A binder for this site on the plasmid maintenance system killer protein of Bradyrhizobium has to satisfy several kinds of chemistry at once. Helices present greasy side chains, a neighbouring strand offers backbone hydrogen bonds, and charges of both signs lie among them. Here the binder is a nanobody, and every structure and binding outcome comes from computational prediction, not measurement.

The target: MRIGFSTAALARTFSEFDRLRRAFGDEMAYKLANRMAVLDAADTLALVPSMPPIGCRQLDGDARFGVMVAKTQRLVFCAVGANVRKRAVDLARVTEIEIEGVR

The starting nanobody: QVQLVESGGGLVQPGGSLRLSCAASGFISNIHRMGWYRQAPGKQRELVARFGFYGAITYADSVKGRFTISGDNAKNTVYLQMNSLKPEDTAVYYCNAESIVSRLSDDGYNYWGQGTQVTVSS

Predicted complex (target, then binder):
């Protein structure tokens, strides 16, 4: 999928692995890098695994989703583009996402 | 204005090899995706091989073990070594690069080359 970021600061942090390490620490940076690779490789959101360890799921009924990066933390992103509906997201039509951060 | 320029295409016999090259004609900053797609007549363009975030490599299943992507991030250059070529590899091969963006709305920097023909035929 195409991947954007909610802010320029977030885009800068995710632009290089060393920046990712400095912002989140080594262990989390390796998890985040893996999850970014998974999201990048999937043509649509429907192809992102819903089972652990990825555990992709919709959050709060908005077009917002998260993938697992720790026991209690997720890399959070929103589905964007002309094919997105806030509560009834068709995952097979989602080709663009924006990263919001780790929560 | 930036152009991607592909080279190394041609006619080759089954089992043969080709090496494709792609270079930018100008400056592209913050590339997070760079690689190769192909399109055969009457088919959709498909991924062949790509660098993604942090240098992660993705191959299409049809080319795994036969094709190798390599490159130099500092030079905005990517190569595709194609070995054990088959008639089904016949296509126009396109170089693609994408820059990292803060928003996907109007700021997407997605660059395509004009393509190089690869023909695998006896």
């Amino acid at each position: 999928m195409r991947i954007g970021f909610s802010t320029a600061a977030l885009a800068r942090t995710f632009s290089e692995f060393d920046r990712l390490r400095r912002a989140f620490g080594d262990e989390m940076a390796y998890k985040l890098a893996n999850r970014m690779a998974v999201l990048d490789a999937a043509d649509t959101l429907a192809l992102v695994p819903s089972m652990p360890p990825i555990g992709c799921r919709q959050l709060d009924g908005d077009a917002r989703f998260g993938v697992m990066v720790a026991k209690t933390q997720r890399l959070v992103f929103c589905a964007v583009g002309a094919n997105v509906r806030k509560r009834a997201v068709d995952l097979a039509r989602v080709t663009e996402i924006e990263i919001e951060g780790v929560r | 204005q930036v152009q991607l320029v592909e080279s190394g295409g041609g006619l080759v016999q089954p089992g043969g090899s080709l090496r494709l090259s792609c270079a930018a004609s100008g400056f592209i900053s913050n590339i997070h995706r760079m690689g190769w797609y192909r399109q055969a007549p009457g088919k959709q363009r498909e991924l062949v091989a790509r660098f993604g975030f942090y240098g992660a490599i993705t191959y299409a299943d049809s080319v795994k073990g036969r094709f190798t992507i390599s490159g130099d991030n500092a030079k905005n250059t990517v190569y595709l070594q194609m070995n054990s070529l088959k008639p089904e590899d016949t296509a126009v091969y396109y170089c693609n690069a994408e820059s990292i963006v803060s928003r996907l709305s109007d700021d997407g920097y997605n660059y395509w080359g004009q393509g190089t023909q690869v023909t695998v035929s006896s």

Numbering is sequential along each chain, with no antibody scheme. Each candidate edits the nanobody's CDR loops and is compared with the incumbent, the best design so far.

The first candidate has lysine in place of Arg33, tyrosine in place of Leu104 and leucine in place of Gly108. Arg33 binds the target's Asp40 and Met1, Leu104 lies against its strand residues Arg2, Ile3, Gly4 and Glu96, and Gly108 has no regular partner. Computed binding goes down sharply. Lys33 keeps the salt bridge to Asp40 but loses the hydrogen bonds to target backbone, while Tyr104 only grazes the target's Ser6. Either loss could be responsible.

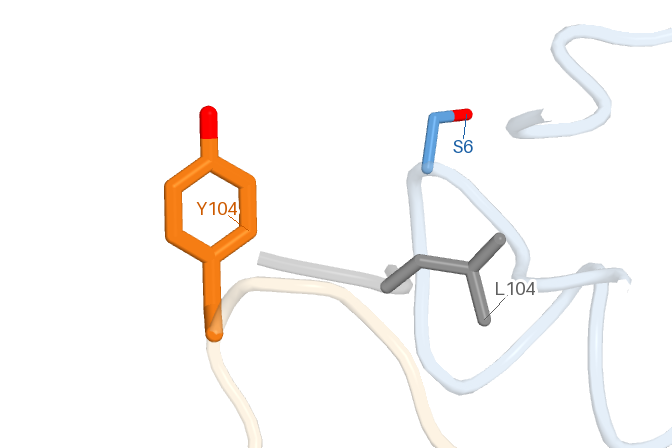
Tyrosine in place of Leu104 near Ser6, with the old binder overlaid on the new pose, the old side chain gray, the new one orange and target residues blue. In every panel, a dashed line is a polar contact in that particular model; some don't hold up in repeat predictions, and the text doesn't count them.

Next come tryptophan in place of Tyr54, valine in place of Ile100 and isoleucine in place of Leu104. On the target, Tyr54 covers a patch including Phe14, Leu20 and Met36, Ile100 touches Phe5, Ala11 and Ser15, and Leu104 meets the strands. This candidate ranks far worse. No reliable pose emerges, so contacts cannot explain why such conservative edits cost so much.

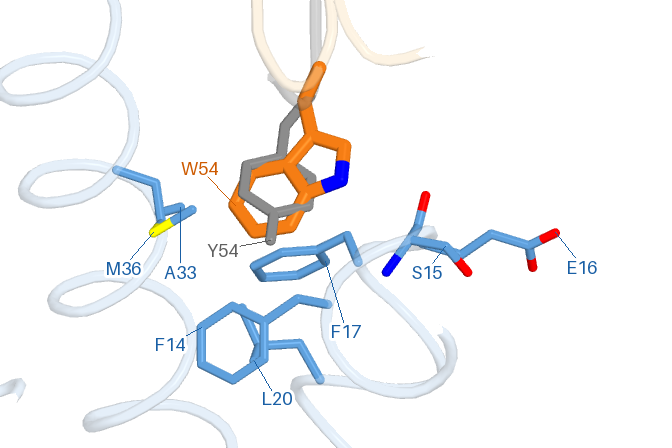
Tryptophan in place of Tyr54, with the target's Phe14, Leu20 and Met36.

Another candidate puts histidine in place of Arg33, glycine in place of Tyr54 and tyrosine in place of Arg103. Arg33 and Arg103 pair with the target's Asp40 and Glu98, respectively, and Tyr54 covers the helical patch. Predicted binding is greatly reduced, and the placement is uncertain. Giving up two salt bridges and a ring together is a plausible cause.

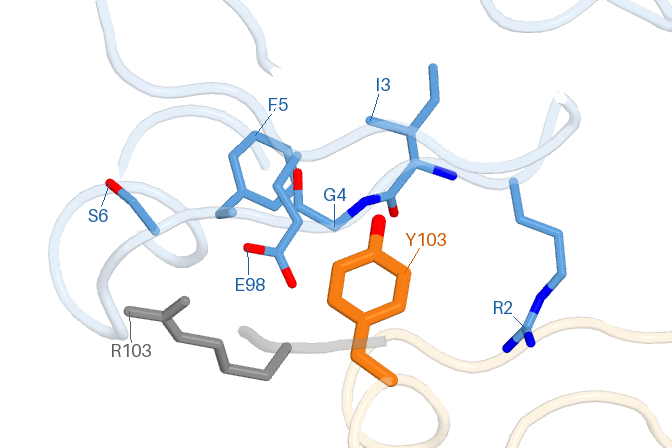
Tyrosine in place of Arg103, overlaid on the earlier pose, by the target's Ser6 and Glu98.

Histidine in place of Arg50 and asparagine in place of Ser102 accompany leucine in place of the non-contacting Gly108. Arg50 hydrogen-bonds to the target's Asp40 backbone, and Ser102 pairs backbone to backbone with its Phe5. The result scores far below the incumbent. Without a trustworthy pose, the cause remains open.

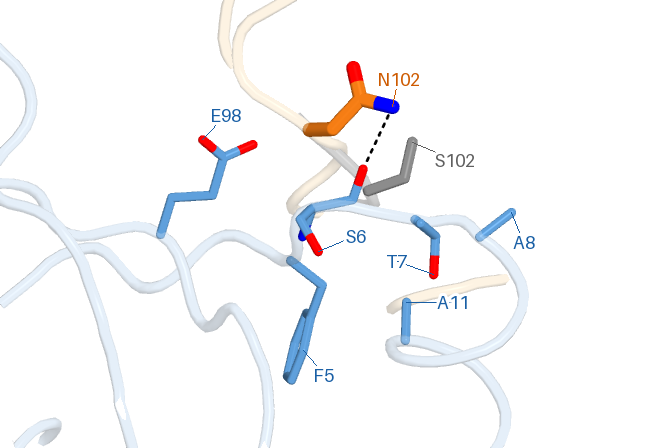
Asparagine in place of Ser102, near the target's Phe5, Thr7 and Ala8.

Now take tryptophan in place of Phe53, arginine in place of Ser99 and glycine in place of Asp107. Only Phe53 has consistent partners, the target's Ile3, Phe5, Met36 and Asp40. Computed binding goes up, and all three edits enter the incumbent. Trp53 touches the same residues, and the other two still make no lasting contact. The larger ring may fill this mostly nonpolar spot better, though effects on loop shape or charge are also possible.

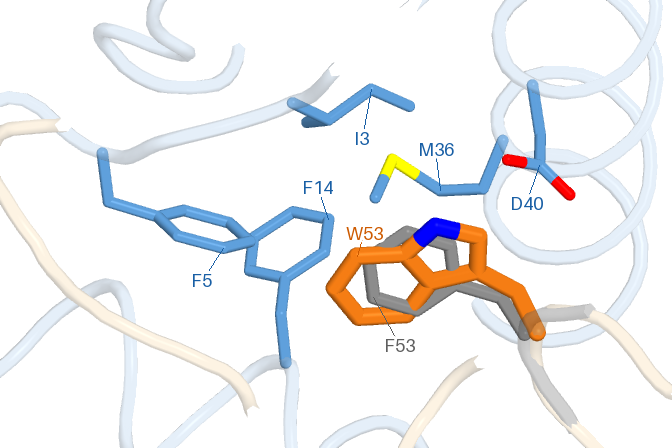
Tryptophan in place of Phe53, among the target's Ile3, Phe5 and Met36.

The following edits are tyrosine in place of Trp53, aspartate in place of the binder's Glu98 and serine in place of Ile100. Trp53 sits in the spot just described, Glu98 forms a salt bridge with the target's Arg2, and Ile100 meets its Phe5 and Ala11. A much weaker binder is expected. The pose shifts, Tyr53 keeps only Phe5 and Met36, and the shorter Asp98 loses the salt bridge. Ser100 hydrogen-bonds to Arg2, which probably cannot repay the lost packing or the broken links from the binder's Arg33 and Arg50 to Asp40.

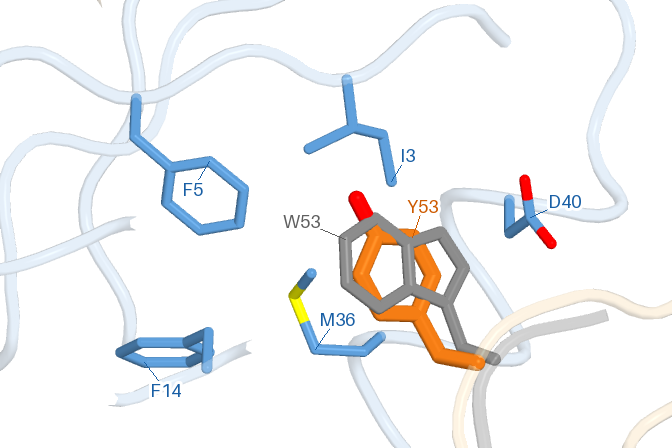
Tyrosine in place of Trp53, with the target's Phe5, Met36 and Asp40.

One candidate carries tryptophan in place of each of the binder's Tyr54, Glu98 and Tyr109. Tyr54 hydrogen-bonds to the target's Phe14 backbone, while the other two meet its Arg2. It ranks worse. Trp54 keeps some packing but loses that bond and the target's Glu16 and Phe17. Trp98 and Trp109 both touch Arg2, but the salt bridge is gone, suggesting that bulk is a poor substitute for these polar pairings.

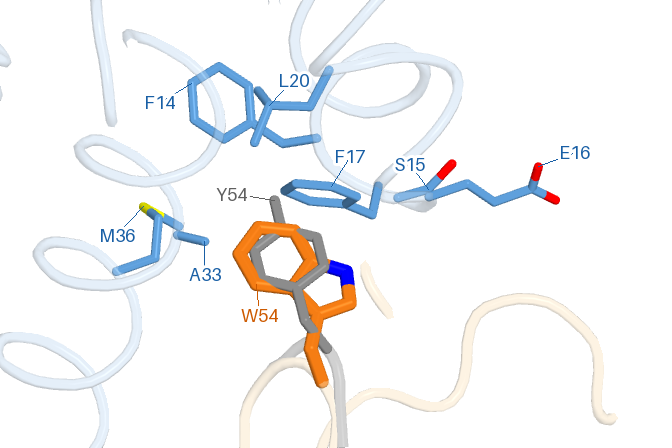
Tryptophan in place of Tyr54, beside the target's Phe14, Ala33 and Met36.

Consider isoleucine in place of Arg50, proline in place of Tyr54 and tyrosine in place of Ile100. The old residues touch the target's Asp40 backbone, helical patch and Phe5 region, respectively. Predicted binding is improved, and this becomes the incumbent.

The pose shifts. Tyr100 retains the target's Phe5, Ala11 and Ser15 and adds Phe14 and Met36. Pro54 rests on Met36, Ala37 and Asp40, while Ile50 has no stable contact. Trp53 leaves Ile3 and Phe5 for much of Tyr54's former patch, hydrogen-bonding to the backbone of Phe14 and Ser15. The binder's Asn30 and His32 also reach Ser15. The edits seem to cooperate, with compact proline making room for tryptophan and tyrosine covering the space it leaves.

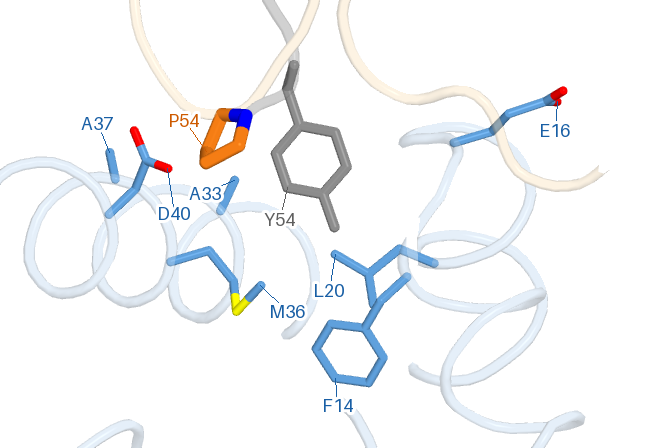
Proline in place of Tyr54, with the target's Met36, Ala37 and Asp40.

Then come asparagine in place of His32, arginine in place of Ile50 and isoleucine in place of Tyr100. His32 touches the target's Ser15, Ile50 has no fixed partner, and Tyr100 spans Phe5 to Met36. Computed binding drops steeply. Arg50 gains a salt bridge to Asp40, but Asn32 loses contact and Ile100 merely brushes the target. Trp53 slides back toward Ile3 and Phe5, losing its hydrogen bonds, which fits the idea that Tyr100 helps hold the newer arrangement.

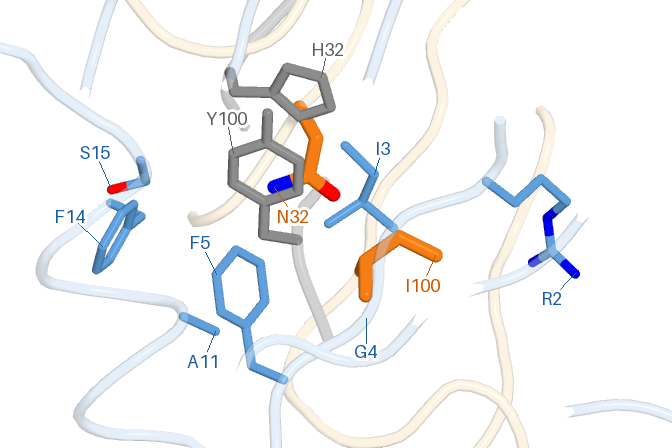
Isoleucine in place of Tyr100 and asparagine in place of His32, with the target's Phe5, Ala11 and Ser15.

The next candidate combines leucine in place of Pro54, serine in place of Val101 and asparagine in place of Ser102. Pro54 rests on the target's Met36 helix, Val101 now pairs with its Phe5 backbone, and Ser102 touches Thr7 and Ala8. It scores far below the incumbent, with no dependable pose. Larger side chains may crowd positions 54 and 102.

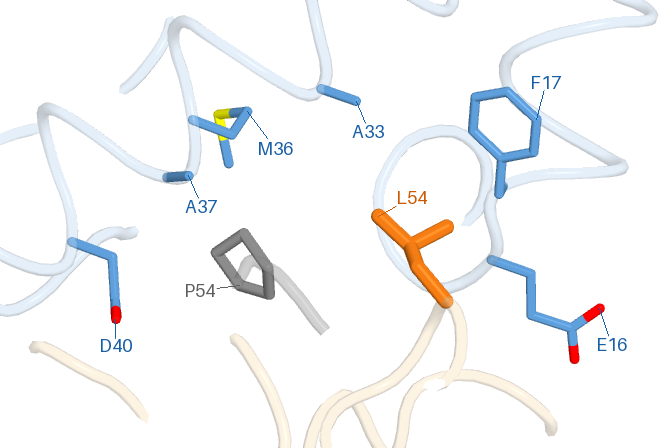
Leucine in place of Pro54, overlaid on the earlier pose, near the target's Met36 and Ala37.

Tyrosine in place of Asn30, histidine in place of Arg33 and serine in place of Tyr109 alter residues that touch the target's Arg12 and Ser15, Asp40, and Arg2, respectively. Predicted binding is heavily reduced, and the pose is unresolved. Histidine is shorter than arginine and mostly neutral, so it probably cannot maintain the salt bridge.

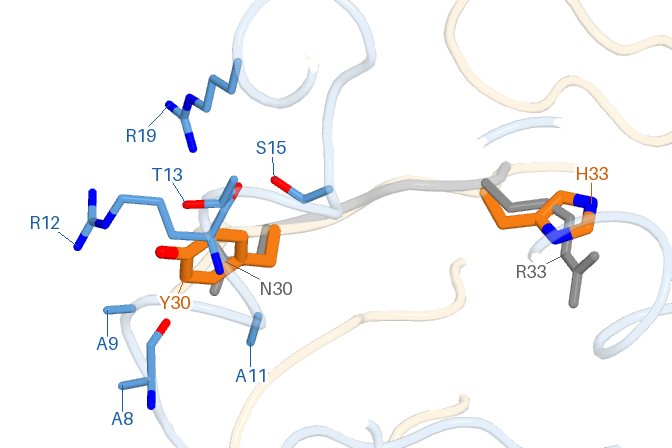
Tyrosine in place of Asn30 and histidine in place of Arg33, overlaid on the earlier pose, with the target's Arg12 and Ser15.

With proline in place of Asn30, phenylalanine in place of Pro54 and glycine in place of Leu104, the edits fall on contacts with the target's Arg12, Met36 and strands. The candidate ranks much worse and has no convincing placement. Glycine offers no side chain for packing, although any of the edits could be responsible.

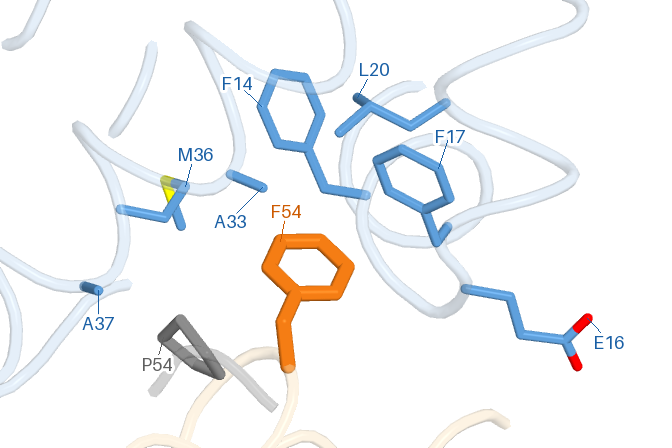
Phenylalanine in place of Pro54, among the target's Phe14, Ala33 and Met36.

Alanine in place of Val101 and of Ser102 comes with arginine in place of Leu104, all along the stretch that follows the target's Arg2 to Ala8. This is expected to be a weaker binder. Both alanines preserve their predecessors' contacts, but Arg104 disengages. The binder's Glu98 also loses its salt bridge, and Trp53 loses a hydrogen bond. The missing leucine packing is a likely contributor.

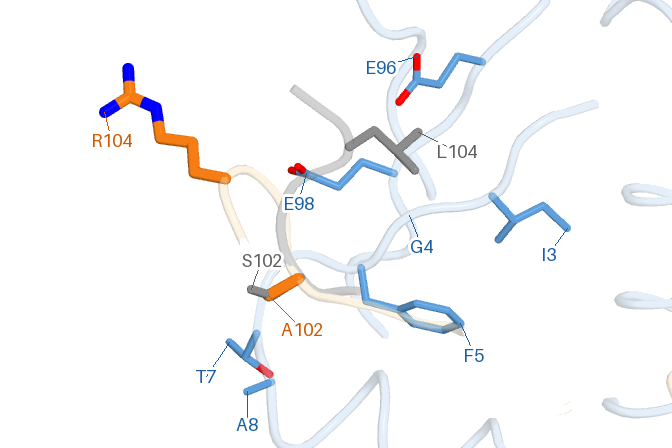
Alanine in place of Ser102 and arginine in place of Leu104, with the target's Gly4, Ala8 and Glu96.

Glycine in place of Asn30, alanine in place of Leu104 and aspartate in place of Tyr109 trim side chains touching the target's Arg12, strands and Arg2. Computed binding falls a long way, leaving no credible pose. Lost surface coverage may be the reason.

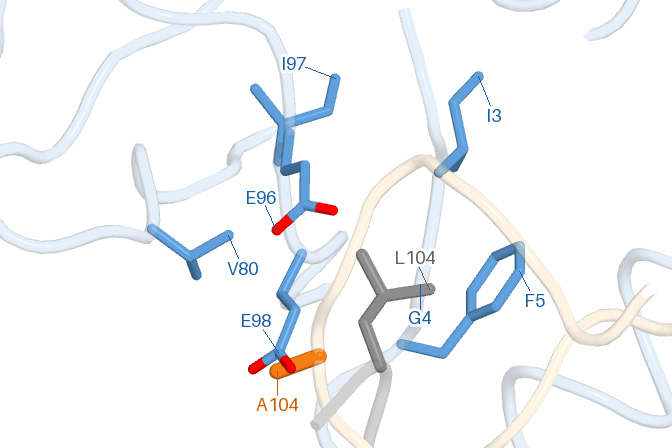
Alanine in place of Leu104, overlaid on the earlier pose, by the target's Ile3, Gly4 and Glu96.

A further candidate has aspartate in place of Asn30, arginine in place of Pro54 and isoleucine in place of Val101, whose partners include the target's Arg12, Met36 and Phe5, respectively. It ranks far below the incumbent. Acids placed near arginines can look attractive, but no firm pose emerges to show such a pairing or explain the drop.

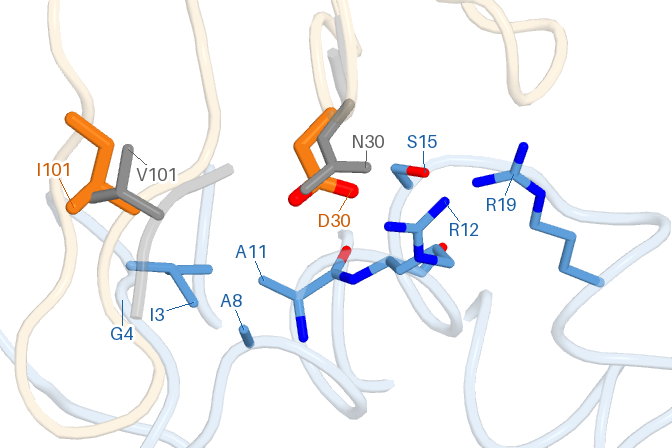
Isoleucine in place of Val101 and aspartate in place of Asn30, overlaid on the earlier pose, with the target's Gly4, Ala11 and Arg12.

Threonine in place of Trp53, histidine in place of Pro54 and asparagine in place of Leu104 change two residues on the target's helices and one on its strands. Predicted binding is far lower, and the pose is undetermined. These more polar side chains probably suit the greasy surfaces poorly.

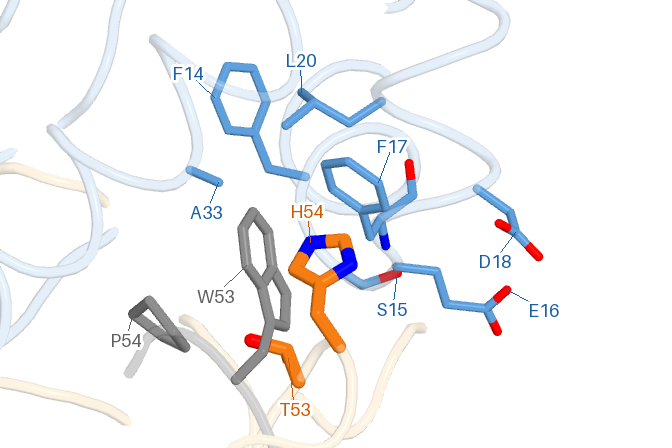
Threonine in place of Trp53 and histidine in place of Pro54, overlaid on the earlier pose, near the target's Phe14, Leu20 and Ala33.

The best design overall carries Ile50, Trp53, Pro54, Arg99, Tyr100 and Gly107. It ranks far better than the start, and its predicted interface is moderately confident.

Its sequence: QVQLVESGGGLVQPGGSLRLSCAASGFISNIHRMGWYRQAPGKQRELVAIFGWPGAITYADSVKGRFTISGDNAKNTVYLQMNSLKPEDTAVYYCNAERYVSRLSDGGYNYWGQGTQVTVSS

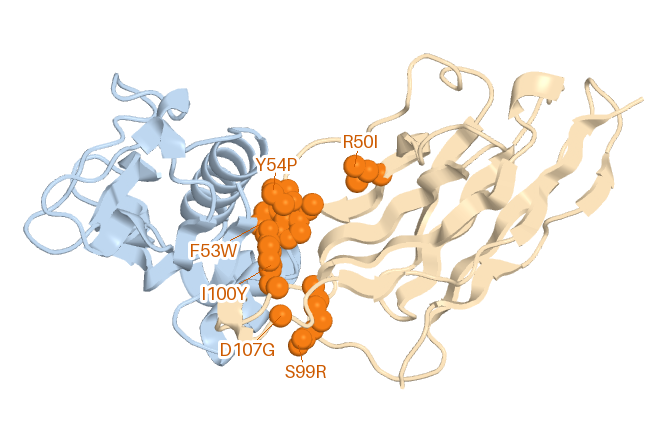
The final complex, with the target pale blue, the binder pale orange and side chains that differ from the start as orange spheres.

For this target, the predictions favor two large aromatics, the binder's Trp53 and Tyr100, over the surface around the target's Phe14 and Met36, with compact Pro54 alongside. They favor Leu104 against the strands and backbone pairing from position 101 to the target's Phe5. The binder's Arg33 and Glu98 supply opposite charges for the target's Asp40 and Arg2, while Asn30, His32, Ser102 and Tyr109 complete the rim.

In this arrangement, avoid enlarging position 54, shrinking 53 or 100, breaking either salt bridge, or replacing Leu104, where every alternative appeared in a lower-ranked candidate. Because edits always came in threes, these preferences are better supported as a combination than one by one.